# Fitting a minibinder to a YCII-related domain

Our target was a YCII-related domain-containing protein from Actinomycetes: MRYMVFINMAEDIGAPPRALVEAMGAEMTKLFAAGSMLDAGGLFTNTECTEVRLADGAVSVTDGPYAEAKEVIGGYAVIESRSHEEAVESAHRLIQIHRDHWPSWEGSVHVRRIAGPDEPPATSD

Our starting point was this 82-residue minibinder: MSVRVERPGFLTKFVLESPSGRPLVKIYVFRLLGHLFVIPVLYENGEKVRAEFYFSPEDLPEELREVYERGVEEYRRLVAAS

Structure prediction before any mutation:
Amino acid sequence: MRYMVFINMAEDIGAPPRALVEAMGAEMTKLFAAGSMLDAGGLFTNTECTEVRLADGAVSVTDGPYAEAKEVIGGYAVIESRSHEEAVESAHRLIQIHRDHWPSWEGSVHVRRIAGPDEPPATSD
Amino acid sequence: MSVRVERPGFLTKFVLESPSGRPLVKIYVFRLLGHLFVIPVLYENGEKVRAEFYFSPEDLPEELREVYERGVEEYRRLVAAS
Repeated sequence: MRYMVFINMAEDIGAPPRALVEAMGAEMTKLFAAGSMLDAGGLFTNTECTEVRLADGAVSVTDGPYAEAKEVIGGYAVIESRSHEEAVESAHRLIQIHRDHWPSWEGSVHVRRIAGPDEPPATSD
Repeated sequence: MSVRVERPGFLTKFVLESPSGRPLVKIYVFRLLGHLFVIPVLYENGEKVRAEFYFSPEDLPEELREVYERGVEEYRRLVAAS
């Protein structure tokens, strides 16, 4: 099963410590070796971010940064996991790496299962 | 032997291929948390045999660094042509 993983964090969190980078590198290297990381990337949070919104029949376009947002999406991954519980364990390890090596980092990791072609999404009935 | 870039929208990798099109090296390259991650994966007989993490491209062994540098040149060419 495939899962979309989002990393949410504060916009102004600063540069990662070297120890965090090394621990993240080691973890991701294991995932690439196992073939379980299918895609991954960092996302711009201050530039190259635009919202196109529809509300009450009106379209609006807003460039970031978004002053009211507590967190922004700073990264994503697509992973192969045997179960939701296994995917959540991967997210938990990611959070533990930040706790251990970058304790001032604040954020969350969201895990969403990607619907297969023979599976209707919960909202697409 | 050639180095090609797999397109944006999939995890960016610089792929060194044999003349028959089999991968010899894939260098996974992505920026996360403002840091450029570089993870080469080496192949033998079409199978992964080793993966390594390097803190920066400058830390790559010479042969892998040449693959990386050619990949960057090709990536820039593809982006400019789009």

Let's begin with the site. The binder laid its sheet against a helical stretch of the target that included V21, M24, G25, M28 and F32. Alongside, its backbone hydrogen-bonded to a target strand at D39 and G42, and one of its loops reached target M9 and W102.

Every structure and binding outcome here was computed rather than measured. A script chose the changes, and each mutant was compared with the current lead, the best design up to that point.

## Around target F32

We start with L11F. This binder loop leucine rested against target F32 and D39, with a backbone hydrogen bond to D39. What followed for predicted binding was impairment. The mutant could not be placed reliably on the target, so we can only suspect that the ring was too bulky.

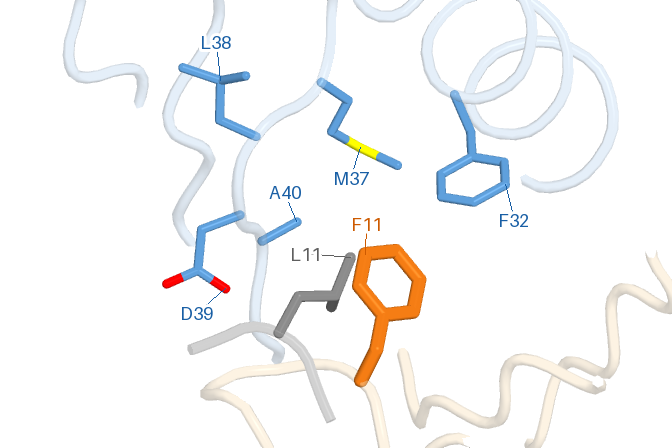
Here is L11F beside target F32, M37, L38, D39 and A40, with the old side chain gray, the new one orange and target residues blue. Dashes in these pictures mark polar contacts in a single prediction; the discussion ignores those that don't recur across predictions.

I39M changed a binder strand residue that lay against target M28, T29 and F32. Computed affinity declined from the current lead. No trustworthy arrangement of the complex emerged. Perhaps the longer, flexible methionine suited this strand less well than a compact, beta-branched side chain.

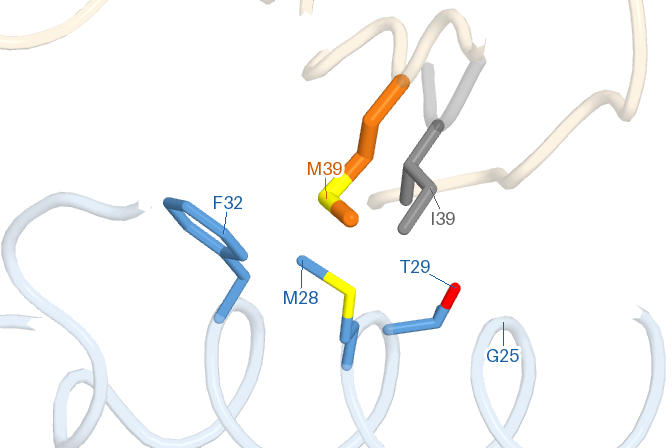
I39M is shown with target G25, M28, T29 and F32.

## Along the helical face

F55T replaced a binder loop ring that leaned on target R18 and V21. The mutant showed unchanged binding in the prediction. Threonine only grazed those residues, while binder L33 picked up target L20 and binder K48 met target A33. The ring was apparently dispensable.

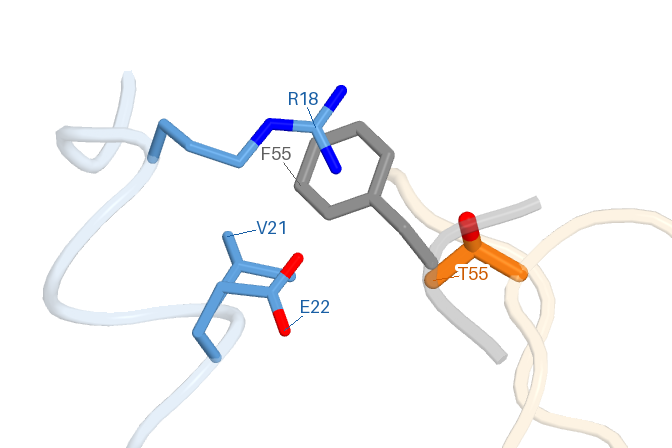
F55T appears beside target R18, V21 and E22.

F53L altered a binder strand position facing target G25. Its predicted affinity was unaltered. Leucine still covered G25, which suggests that the surface left open by this glycine did not require an aromatic partner.

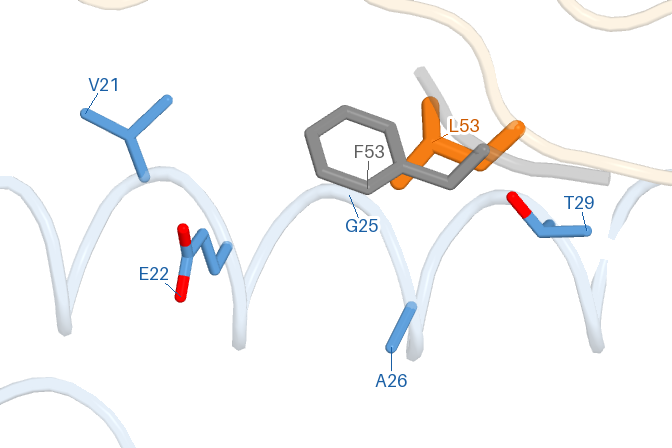
F53L is drawn with target V21, E22, G25, A26 and T29.

F37Y added a hydroxyl to the binder strand ring spanning target V21, M24, G25 and M28. For modelled binding, there was no net effect. Tyrosine kept all those neighbors, so the ring probably did the work and the hydroxyl was simply accommodated.

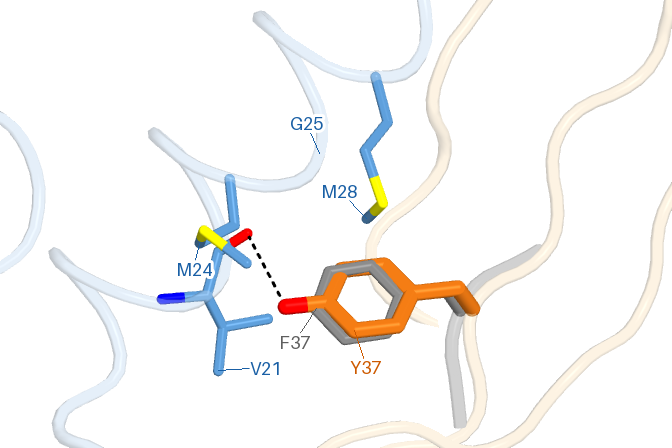
Here we see F37Y with target V21, M24, G25 and M28.

On the same binder strand, H35N replaced a histidine touching target V21. Expected affinity did not depart from the current lead. Asparagine also touched V21, so a smaller polar group seemed sufficient.

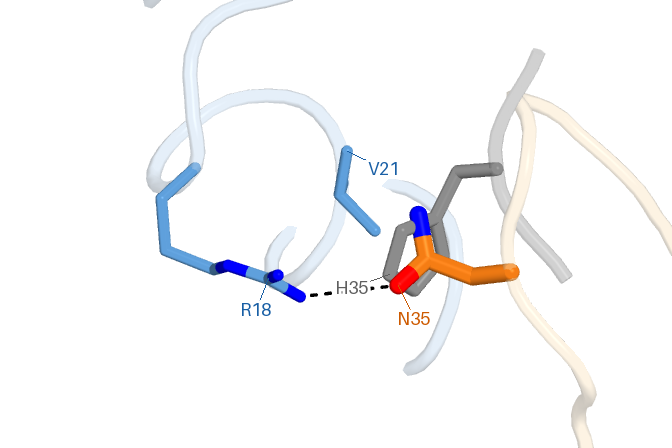
H35N is shown near target R18 and V21.

S20D put a negative charge at a binder loop position with no persistent target contact. This mutant's predicted binding was unchanged. Aspartate found no lasting partner either, presumably because it lay too far from the interface.

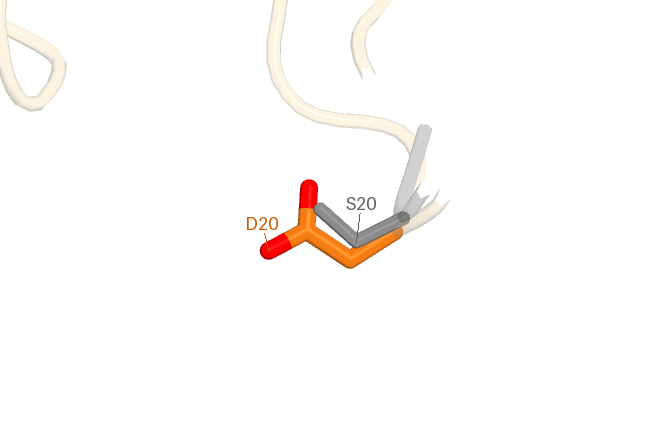
S20D is shown with the old binder laid onto the new pose, and no target residue near enough to draw.

I39V shortened the binder isoleucine lying on target M28, T29 and F32. Affinity, as computed, was unaltered. Valine retained only T29, while binder K48 gained packing and a hydrogen bond at target A33. Set beside methionine, this hinted that beta branching mattered more than reach.

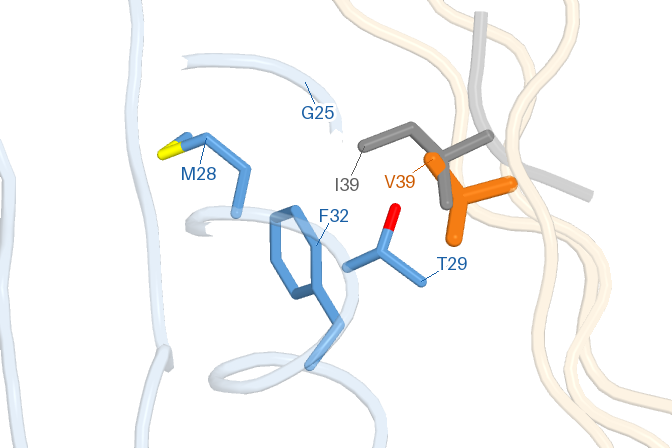
I39V appears with target G25, M28, T29 and F32.

## Between the target's helices and sheet

Our current lead was still the starting design. L32Q put an amide at a binder strand position that lightly brushed target I7, M24, M28 and the glycines G41, G42, G74 and G75. The predicted consequence was impaired binding. There was no dependable model of the new contacts, but an amide among such nonpolar neighbors may have lost water without finding replacement hydrogen bonds.

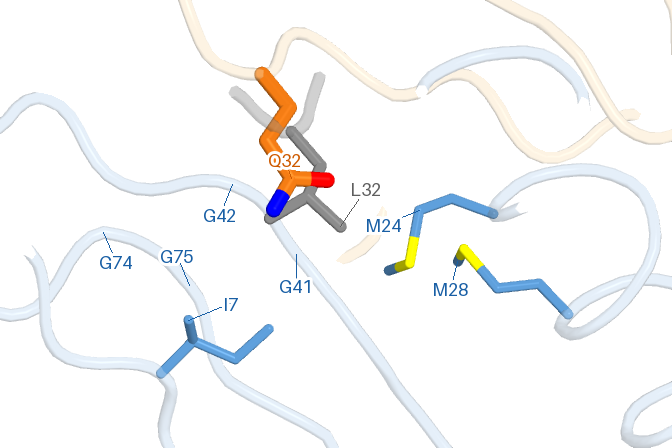
L32Q is drawn among target I7, M24, M28, G41, G42, G74 and G75.

L32E placed a charge among those same lightly touched target residues. Modelled affinity fell below that of the current lead. Again the binder's placement was uncertain. A similar explanation seemed likely, since stripping water from a carboxylate is costly.

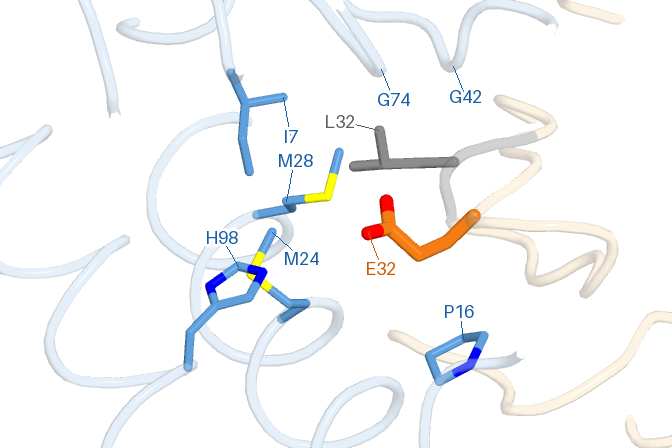
L32E is drawn among target I7, P16, M24, M28, G42, G74 and H98.

Next door, L33Y changed the binder loop residue that touched target M9 and W102. The mutant showed improved predicted binding and became the current lead. Tyrosine kept both partners, reached target I13, P16, L20 and H98, and hydrogen-bonded to H98. Elsewhere, binder L11 lost its hydrogen bond to target D39, and binder F37 slipped off target V21 and G25. In this background, the broader packing and new polar contact plausibly outweighed those losses.

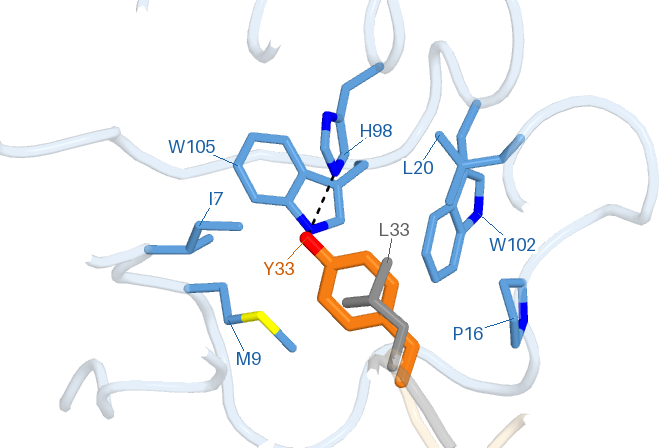
L33Y is shown with target I7, M9, P16, L20, H98, W102 and W105.

## Target A33 and the neighboring strand

With Y33 carried forward, K48A trimmed a binder strand lysine that hydrogen-bonded to the backbone of target F32. Computed affinity was improved, and L33Y/K48A became the current lead. Alanine gave up that bond and settled against target A33, while binder F37 regained target V21 and G25. A small side chain may have let the sheet sit more comfortably on the helix.

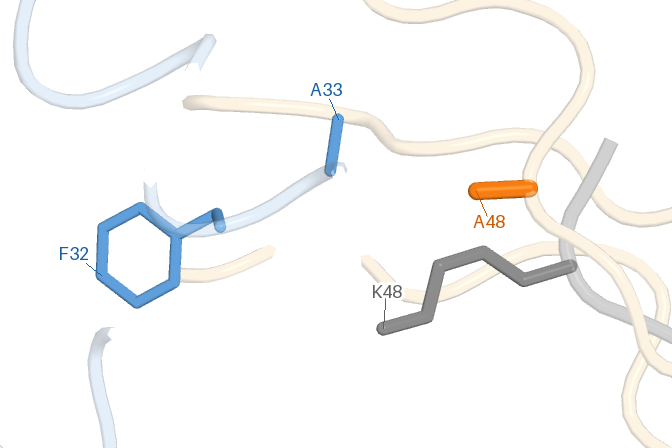
K48A appears beside target F32 and A33.

On that design, F10G removed a binder loop ring that lay against target D39 and Y76. What followed was a large enhancement of predicted binding, making F10G/L33Y/K48A the current lead. Glycine hydrogen-bonded through its backbone to both target residues. Binder L11 also gained a backbone-to-backbone hydrogen bond with target A40, and binder L32 reached target I7. Glycine's small size and conformational freedom probably let the loop approach the target strand and pair with it.

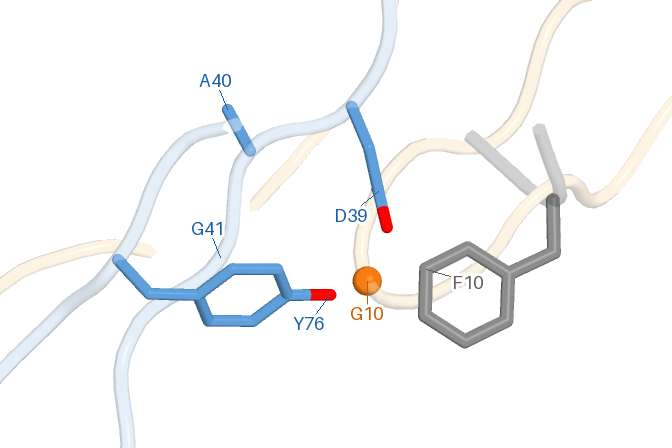
F10G is shown with target D39, A40, G41 and Y76, with the old binder laid onto the new pose.

## From target H98 across to F32

Y33L returned leucine to the binder loop, where tyrosine touched target M9, P16, L20 and W102 and hydrogen-bonded to H98. Predicted affinity stayed about level with the current lead, which kept its tyrosine. Leucine now lay against target P16, L20, V21 and M24. Notice that tyrosine's earlier advantage seemed to depend on context: with binder G10 and A48 present, leucine's alternative packing apparently sufficed.

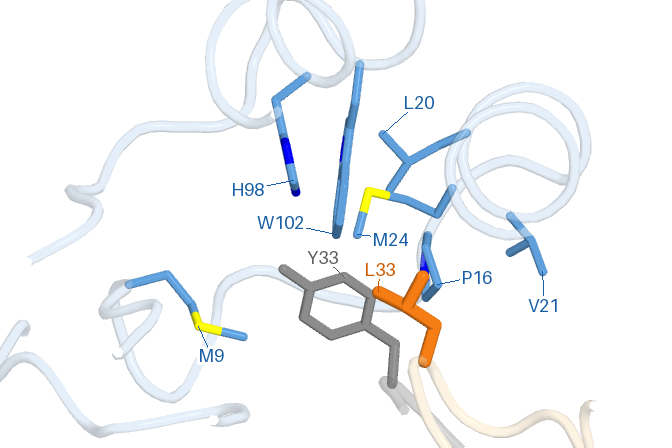
Y33L is drawn with target M9, P16, L20, V21, M24, H98 and W102.

L11N put a polar group where the binder's leucine touched target F32 and D39 and made backbone hydrogen bonds to D39 and A40. The mutant showed reduced binding in the prediction. Asparagine hydrogen-bonded to D39 and kept the A40 pairing, but both it and binder V41 lost contact with target F32. Together with L11F, this suggested a preference for a nonpolar side chain of about leucine's size.

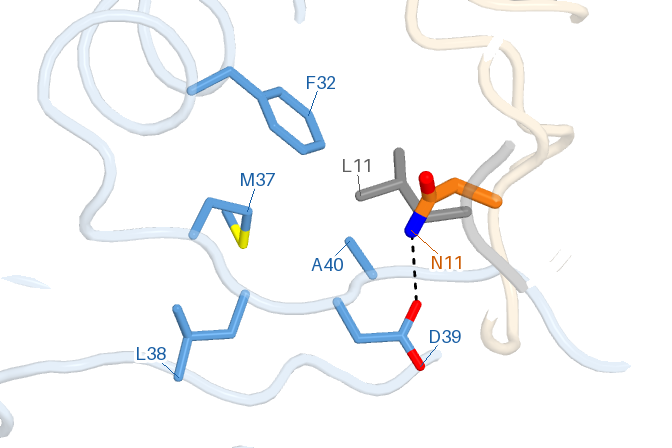
L11N appears with target F32, M37, L38, D39 and A40.

L32V shortened the binder strand residue that now rested on target I7. Expected affinity was unaltered, so leucine stayed. Valine lay against target G41 and G42 instead. Given the glutamine and glutamate results, nonpolar character seemed more important here than exact shape.

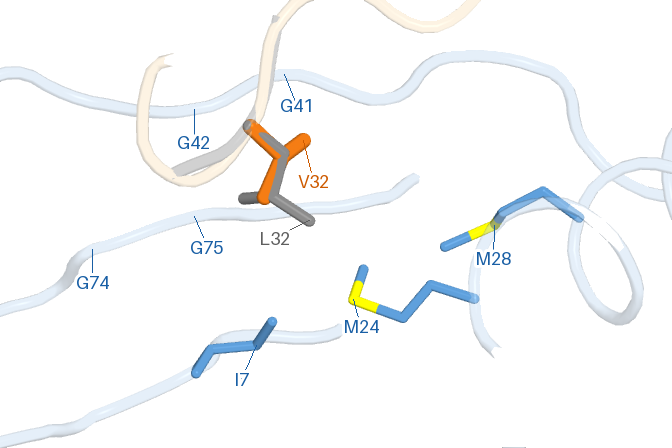
L32V is shown among target I7, M24, M28, G41, G42, G74 and G75.

F30W enlarged the binder strand ring seated against target M28, F32 and A40. The effect on modelled binding was impairment, and phenylalanine stayed. Tryptophan kept the same partners, while binder V41 lost target A33 and binder L32 gained target M24. Those small shifts did not clearly explain the decline, though the larger ring may have strained the fit.

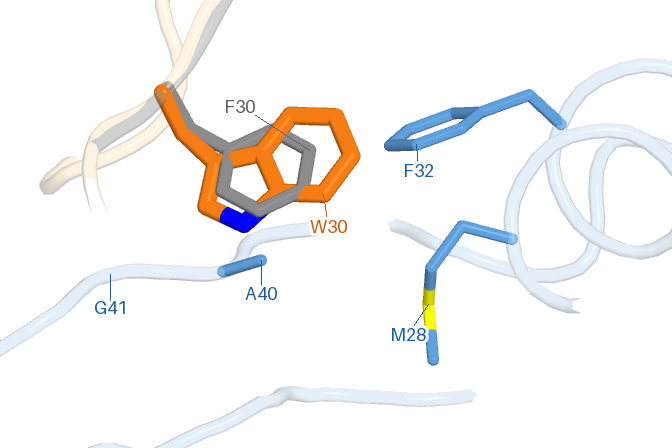
F30W is drawn with target M28, F32, A40 and G41.

## The whole interface

The best design overall was F10G/L33Y/K48A, predicted to bind far better than the start: MSVRVERPGGLTKFVLESPSGRPLVKIYVFRLYGHLFVIPVLYENGEAVRAEFYFSPEDLPEELREVYERGVEEYRRLVAAS

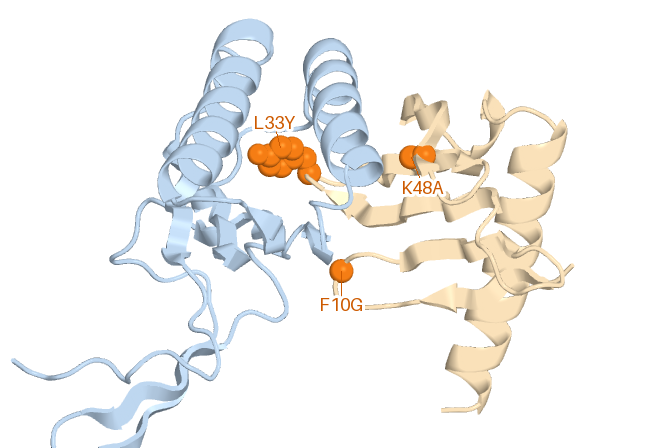
The whole complex shows the target in pale blue and the binder in pale orange, with side chains that differ from the start as orange spheres.

So what did this target want from a binder? At its strand, the predictions favored backbone hydrogen bonding, supplied by binder G10, L11 and R31, with glycine at position 10 giving the largest gain. Around target M28 and F32, they favored well-sized nonpolar binder residues: leucine at 11, phenylalanine at 30, and isoleucine or valine at 39. They also favored leucine or valine at binder position 32, and a small alanine at 48, opposite target A33.

Tyrosine at binder position 33, reaching target H98, helped in one background and was matched by leucine in another. Along the helical face, either aromatic ring served at binder position 37, while 35, 53 and 55 each tolerated a smaller residue. What the predictions told us to avoid in the binder was larger rings at 11 and 30, methionine at 39, and polar side chains at 11 and 32.